# A helical minibinder against an SCP-2 sterol transfer family protein

The binder covered a largely helical surface of an SCP-2 sterol transfer family protein from Acetobacteraceae. Methionines, leucines and a tryptophan made much of this surface nonpolar, while arginines, histidines and a serine offered charged and polar groups.

Target sequence: MTPEDLPGLVNNDPVLRRWGRFLDADVMLAVGAEEWLLRLRNGAVEGVRRGPFLMPSWTLAIRIEPAAWRDFLSPEPPPGRHDLMALLRGRELRLEGNLHPFMSHLLWFKAALARLRGAHSESAA

Starting binder sequence: MEEIIRKGKQAFLDYKEDLREFLPDETEEVEQAALEYLRNFVEQYFPFEDEDELDEFVEIILNN

Folding the sequences together gives this model.
């Protein structure tokens, strides 16, 4: 699964909608050269646009090393690659801009991005 | 109940320490982020319908 699948995975989940009820942010998610702009409103992913972008506007950027992203999305992530704070501490995930939405809603981001793991088993197991 | 209060207090303090490592001079921002994190932590156990009940429980945790 890719970030374009997030609305379908997140917007019908009442737990994620509740956890993110105060989360409003325009987020750049970058994995190496691949970029997505996420419009987050009240715990929903209201829009996802895939790059490349010319002069994108965002309030928060989350930049993840491609190998760390792949490990994070595996069915059984290695220790230290299953958790966004661990990736941040290891400098394999970097934050730019207004960090407060990410730090305030860490559990939302972890759970929402982890929903992309489930789809990997569908592609080839 | 006492277990979740104790775990919640520890989770709050641990997360603030983690955030200080990355934001060493942002004390107010760290506190605010850790408080919202704690609200989400509590909601894993008690999906309070009333925000006032959630806020009261958070205060119980913080004062423990």
């Amino acid at each position: 699964m890719t970030p374009e699948d997030l609305p379908g995975l997140v917007n019908n989940d009442p737990v994620l909608r509740r956890w993110g009820r105060f989360l409003d942010a325009d987020v750049m998610l970058a994995v190496g050269a691949e970029e997505w702009l996420l419009r987050l409103r009240n715990g929903a992913v209201e829009g996802v646009r895939r790059g490349p972008f010319l002069m994108p506007s965002w309030t928060l950027a989350i930049r993840i090393e491609p190998a760390a992203w792949r490990d994070f999305l595996s069915p059984e992530p290695p220790p230290g690659r299953h958790d966004l704070m661990a990736l941040l501490r290891g400098r394999e995930l970097r934050l730019e801009g207004n960090l407060h939405p990410f730090m305030s809603h860490l559990l939302w981001f972890k759970a929402a991005l982890a929903r992309l793991r489930g789809a990997h088993s569908e592609s080839a197991a | 109940m006492e277990e979740i209060i104790r775990k919640g207090k520890q989770a709050f303090l641990d997360y603030k320490e983690d955030l200080r490592e990355f934001l060493p001079d942002e004390t107010e921002e760290v506190e605010q982020a850790a408080l919202e994190y704690l609200r989400n932590f509590v909601e894993q156990y008690f999906p309070f319908e009333d925000e006032d009940e959630l806020d009261e429980f958070v205060e119980i945790i913080l004062n423990n």

At the outset, the binder's first helix lay against target M85, L88, R89, M103 and L106. Its second helix ran from target M103 and S104 past L107 to W19, R18 and R21, and the following loop and third helix also met those two arginines.

All structures were predicted, and effects on binding were inferred from their interface scores, not measured. Each candidate was compared with the reference, the best design up to that point.

## Around target L107, W19 and the neighbouring arginines

Y to W at position 37, in the binder's second helix, ranked lower than the starting design. The tyrosine had rested against target L106 and L107, whereas the tryptophan variant could not be placed reliably. The larger indole ring may have fitted poorly against these leucines.

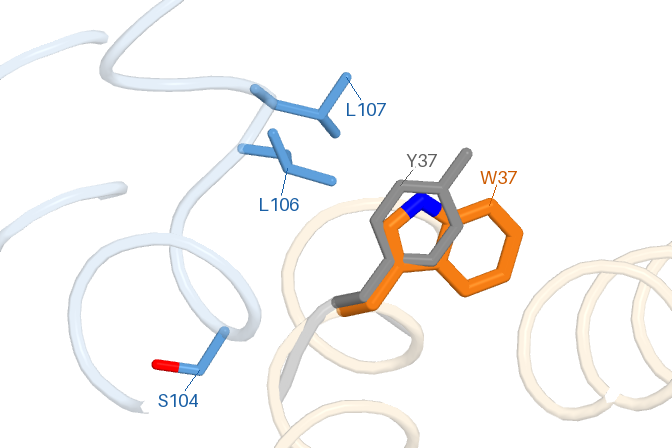
Y to W at position 37 near target S104, L106 and L107, with the old side chain in gray, the new one in orange and target residues in blue. Here and below, any dashes link polar atoms that lie close in one sampled model; the text follows the consensus of the predictions, so the two can differ.

L to V at position 54, in the third helix, was predicted to weaken binding. The leucine had only grazed target R21, and the mutant's binding mode was uncertain. So slight a contact explained little, although valine, shorter and less suited to helices, might have disturbed the binder's own packing.

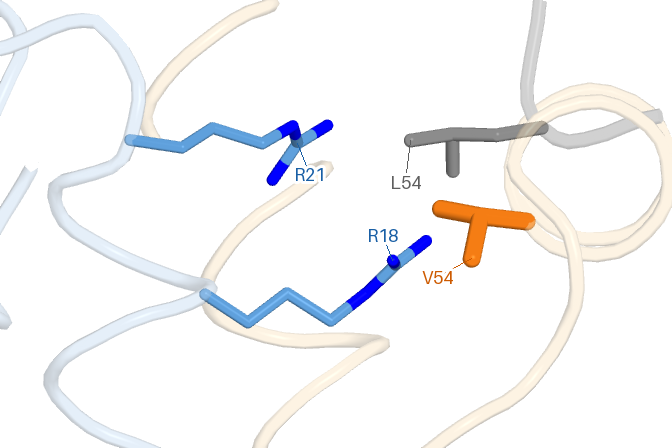
L to V at position 54, with target R18 and R21.

With E to W at position 49, in the loop before the third helix, predicted affinity decreased. The glutamate had made marginal contact with target R18, and no dependable complex emerged with tryptophan. Removing a negative charge near an arginine possibly cost some longer-range attraction.

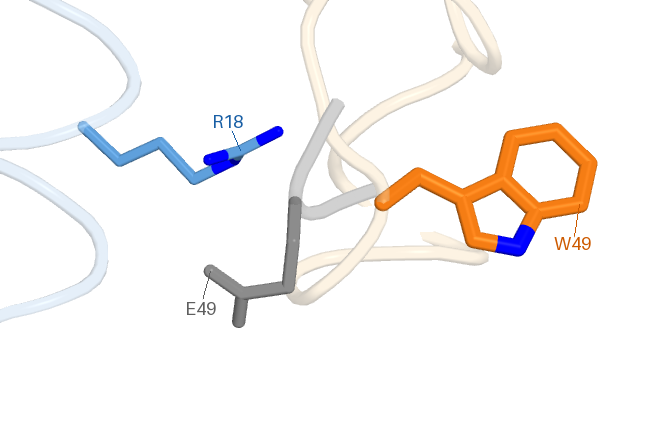
E to W at position 49 beside target R18, with the variant laid onto the earlier design's pose.

F to E at position 48, in the same loop, was inferior by the score. Binder F48 had hydrogen-bonded to target R18 through its backbone; the variant's placement was doubtful. Glutamate has the same backbone groups, so the ring may have mattered for holding the loop in shape.

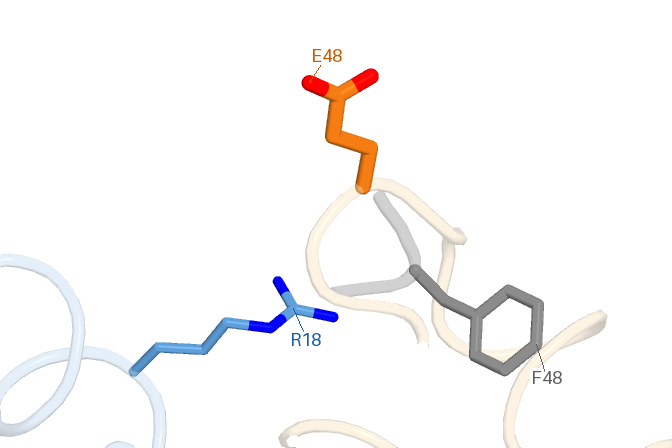
F to E at position 48 beside target R18, with the variant superimposed on the earlier design's pose.

The modelled interaction got weaker with Q to F at position 44, in the second helix. Glutamine had lain against target W19. Two aromatic rings can stack in principle, but this candidate gave no trustworthy arrangement in which to look for such a pairing.

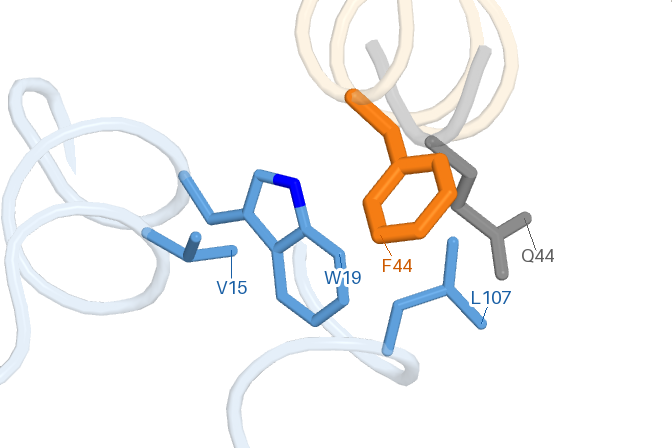
Q to F at position 44, with target V15, W19 and L107.

A candidate combining Y to W at position 15 with N to I at position 40 ranked lower. In the first helix, binder Y15 had touched target M85 and L106 and hydrogen-bonded to the backbone of M103. In the second, binder N40 had met target W19 and L107. The double mutant's contacts were unresolved. It lacked both the tyrosine hydroxyl and the asparagine amide, but neither mutation could be blamed separately.

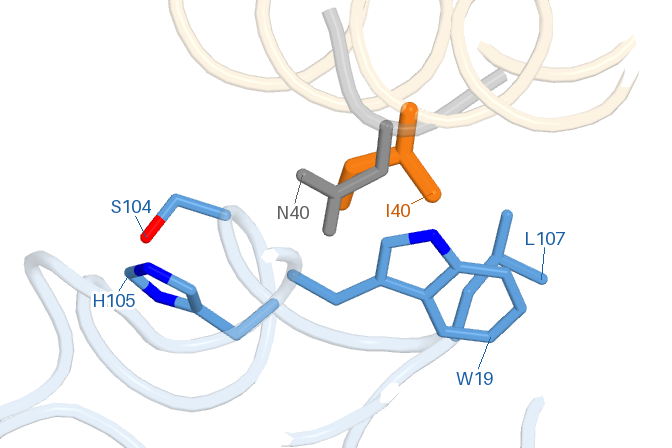
N to I at position 40, with target W19, S104, H105 and L107.

Q to W at position 44 decreased predicted affinity. Glutamine's contact with target W19 again gave way to an uncertain pose. Together with the phenylalanine result, this suggested that bulky rings suited the site less well than a slender amide.

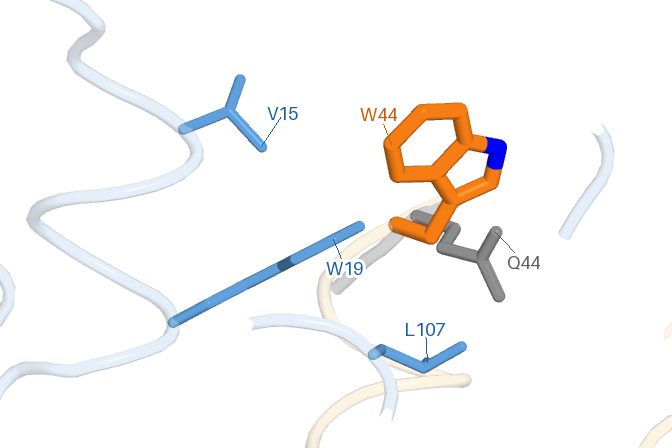
Q to W at position 44, with target V15, W19 and L107.

N to E at position 40 was predicted to weaken binding. Asparagine had nestled against target W19 and L107, while the glutamate variant had no convincing placement. Burying a charge beside these nonpolar groups would probably have been costly. The starting design remained the reference.

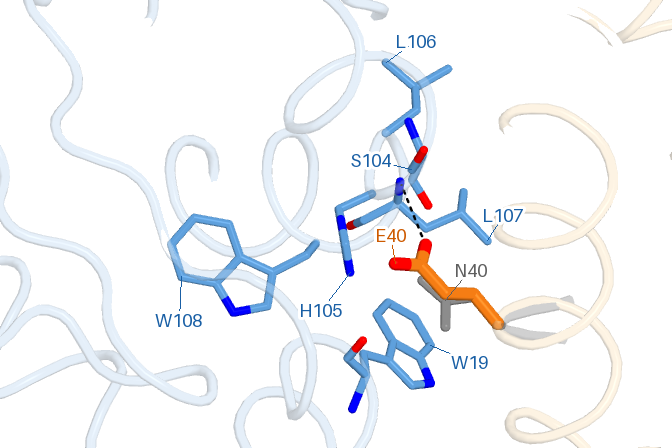
N to E at position 40, with target residues including W19, S104 and L107.

## The loop beside target L99 and M103

L to M at position 23, in the loop after the first helix, ranked far higher and became the reference. Leucine had scarcely reached target L99, but methionine settled against it. Its longer, unbranched chain plausibly adapted better to this nonpolar patch.

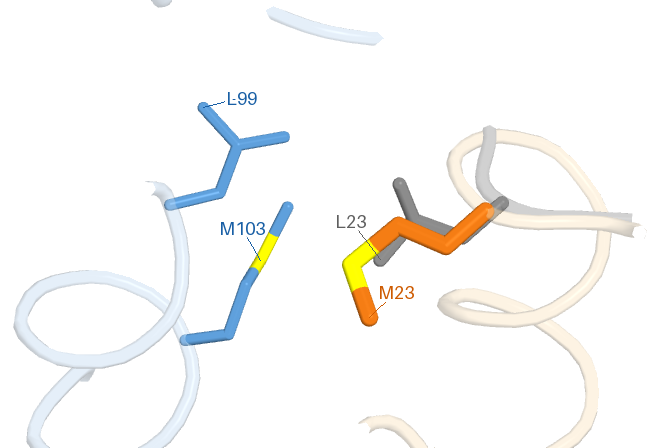
L to M at position 23, with target L99 and M103.

Predicted affinity decreased sharply with M to H at position 23, so methionine stayed. Histidine kept the contact with target L99 and added one with M103. Contacts alone therefore did not explain the loss; a rigid, polar ring may have been a poor partner for two hydrophobic side chains.

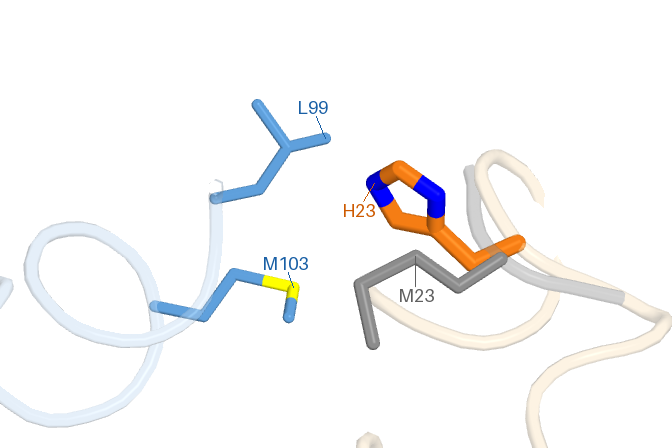
M to H at position 23, with target L99 and M103.

## The flanks at target W19 and R89

Q to N at position 44 was far inferior by the score. Glutamine had leaned on target W19, and the shortened variant could not be positioned with confidence. Asparagine retains the amide but has one methylene fewer, so reach appeared to matter here as well as chemistry.

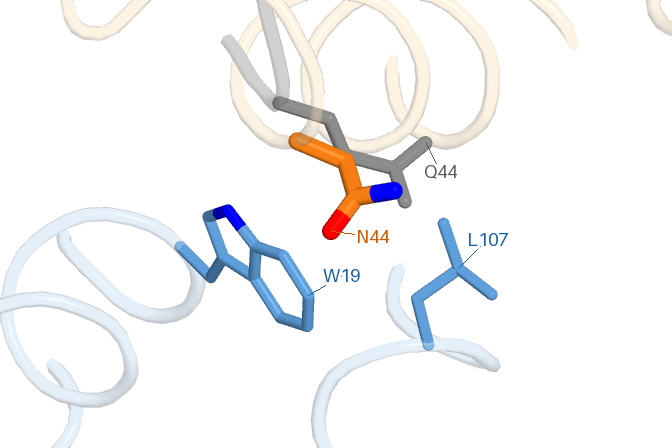
Q to N at position 44, with target W19 and L107.

F to Y at position 22, in the first helix, ranked about level with the reference and was not adopted. Phenylalanine had contacted target M85, L88 and M103, and tyrosine kept the latter two. The added hydroxyl seemed tolerated, without evident benefit.

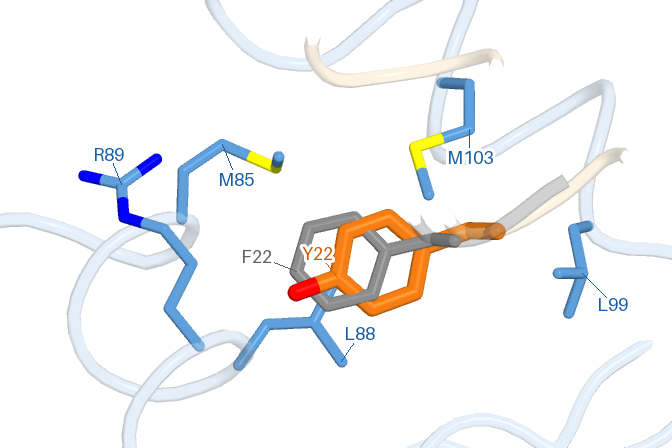
F to Y at position 22, with target M85, L88, R89, L99 and M103.

E to H at position 21, also in the first helix, made the modelled interaction much weaker. Glutamate had only brushed target R89 in the reference, and the histidine variant's pose was unreliable. The same pair had formed a salt bridge in the starting model, however, so lost charge attraction was a possible cause.

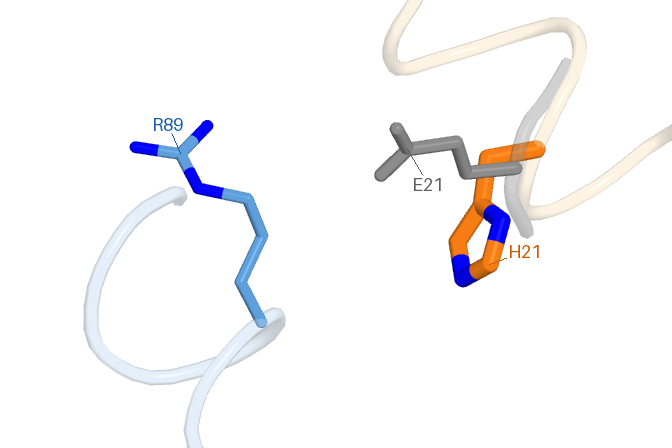
E to H at position 21, with target R89.

## Along target H100 to L107 and the adjoining M85 patch

Q to S at position 32 and Y to F at position 37, both in the second helix, were together predicted to strengthen binding, and both were carried forward. Glutamine had hardly met target H100, whereas serine hydrogen-bonded to it. Phenylalanine preserved tyrosine's packing against target L106 and L107. The gain might have come from the new bond, from a less polar ring beside the leucines, or from both.

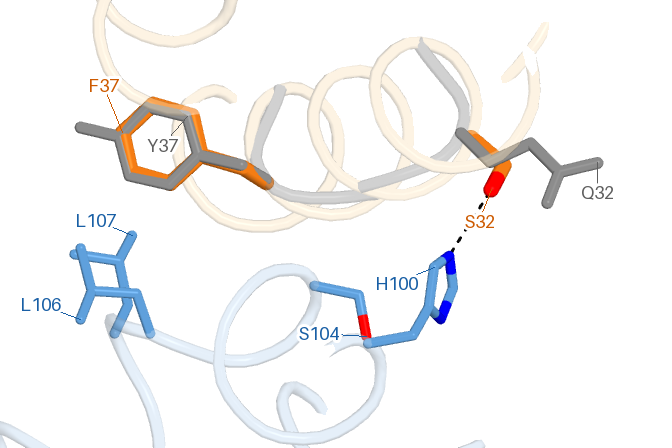
Q to S at position 32 and Y to F at position 37, with target H100, S104, L106 and L107.

F to W at position 22 ranked lower than this new reference. Both rings contacted target M85, L88, R89 and M103, leaving the difference unexplained by their partners. The larger indole perhaps fitted the same surface less comfortably.

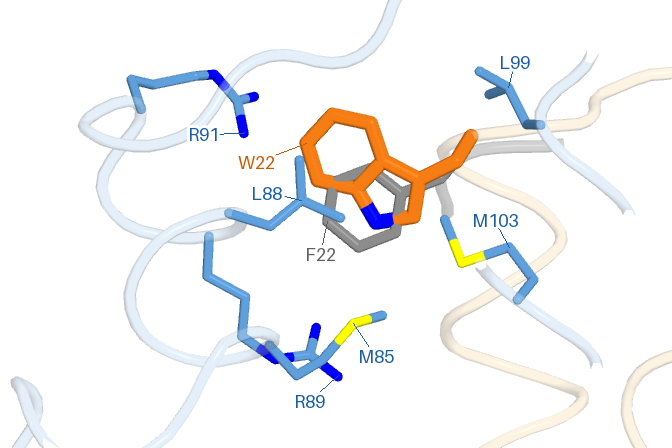
F to W at position 22, with target residues including M85, L88, R89 and M103.

With E to Q at position 36, in the second helix, predicted affinity increased, and the candidate became the reference. Both side chains lay against target S104 and H105. Since their shapes are nearly identical, the likely advantage was that a neutral amide sheds water more easily than a carboxylate.

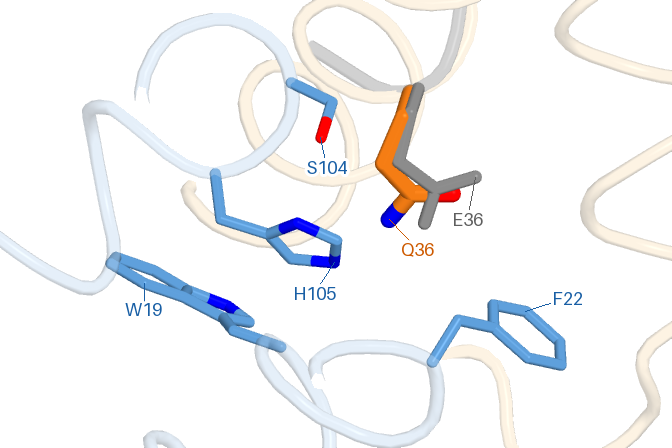
E to Q at position 36, with target W19, F22, S104 and H105.

F to Y at position 22, repeated on this reference, left predicted binding essentially unchanged. Tyrosine retained target L88 and M103 but gave up M85 and R89. The site apparently accepted either six-membered ring, and phenylalanine was kept.

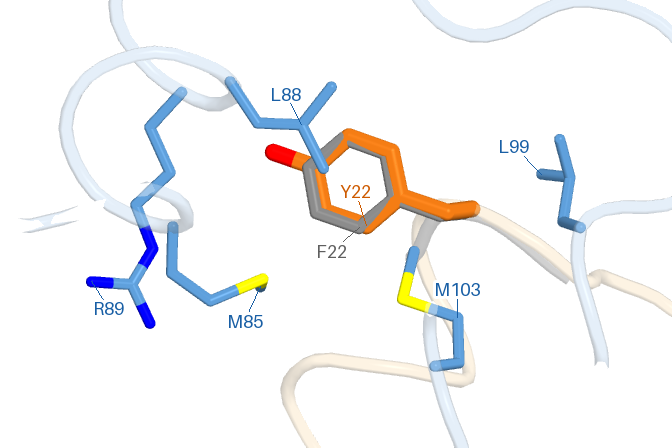
F to Y at position 22, with target M85, L88, R89, L99 and M103.

L to A at position 19, in the first helix, was inferior by the score and was not retained. Leucine had pressed against target M103, which alanine barely reached. Elsewhere, binder Y15 lost its packing with target M85 and L106, and binder F22 lost target M85. Binder D18 and M23 gained contacts with target M85 and L99, respectively. The leucine thus seemed to support its neighbours' placement as well as covering target M103.

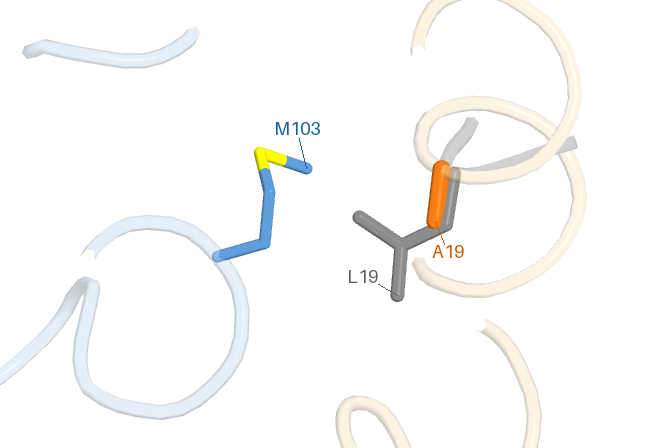
L to A at position 19, with target M103.

## The interface as a whole

The best design carried four mutations: L to M at position 23, Q to S at position 32, E to Q at position 36 and Y to F at position 37. It ranked far higher than the start, and its interface was predicted with confidence.

Final binder sequence: MEEIIRKGKQAFLDYKEDLREFMPDETEEVESAALQFLRNFVEQYFPFEDEDELDEFVEIILNN

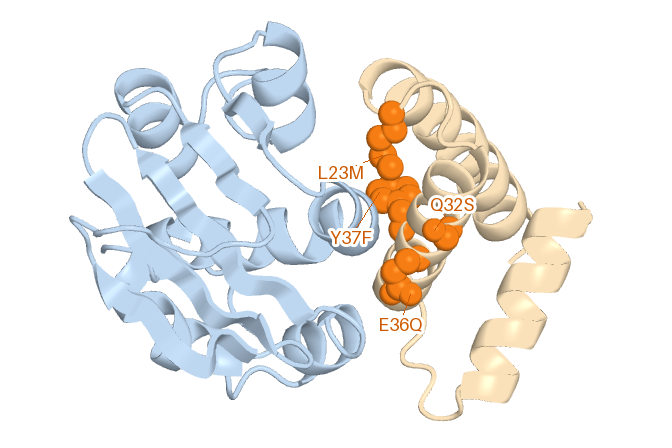
The final complex, with the target in pale blue, the binder in pale orange and side chains that differ from the start as orange spheres.

The predictions favored a nonpolar centre around target M103, which binder Y15, L19, F22, M23 and A33 all contacted in the final model. They preferred leucine to alanine at position 19, phenylalanine or tyrosine at 22, and flexible methionine at 23. Binder F37 against the target leucines and binder S32 bonded to target H100 were favored as a pair.

Neutral amides suited the second helix, with binder Q36 beside target S104 and H105, and binder N40 and Q44 against target W19. Acidic residues met the flanking arginines: binder D18 and E21 paired with target R89, and binder E43 and E51 with target R18 and R21, although of these only E21 was varied.

The predictions argued against tryptophan at binder positions 22, 37, 44 and 49, histidine at 21 and 23, glutamate at 36, 40 and 48, valine at 54, and phenylalanine or asparagine at 44. Overall, they favored side chains matched to the surface in reach and polarity over added bulk.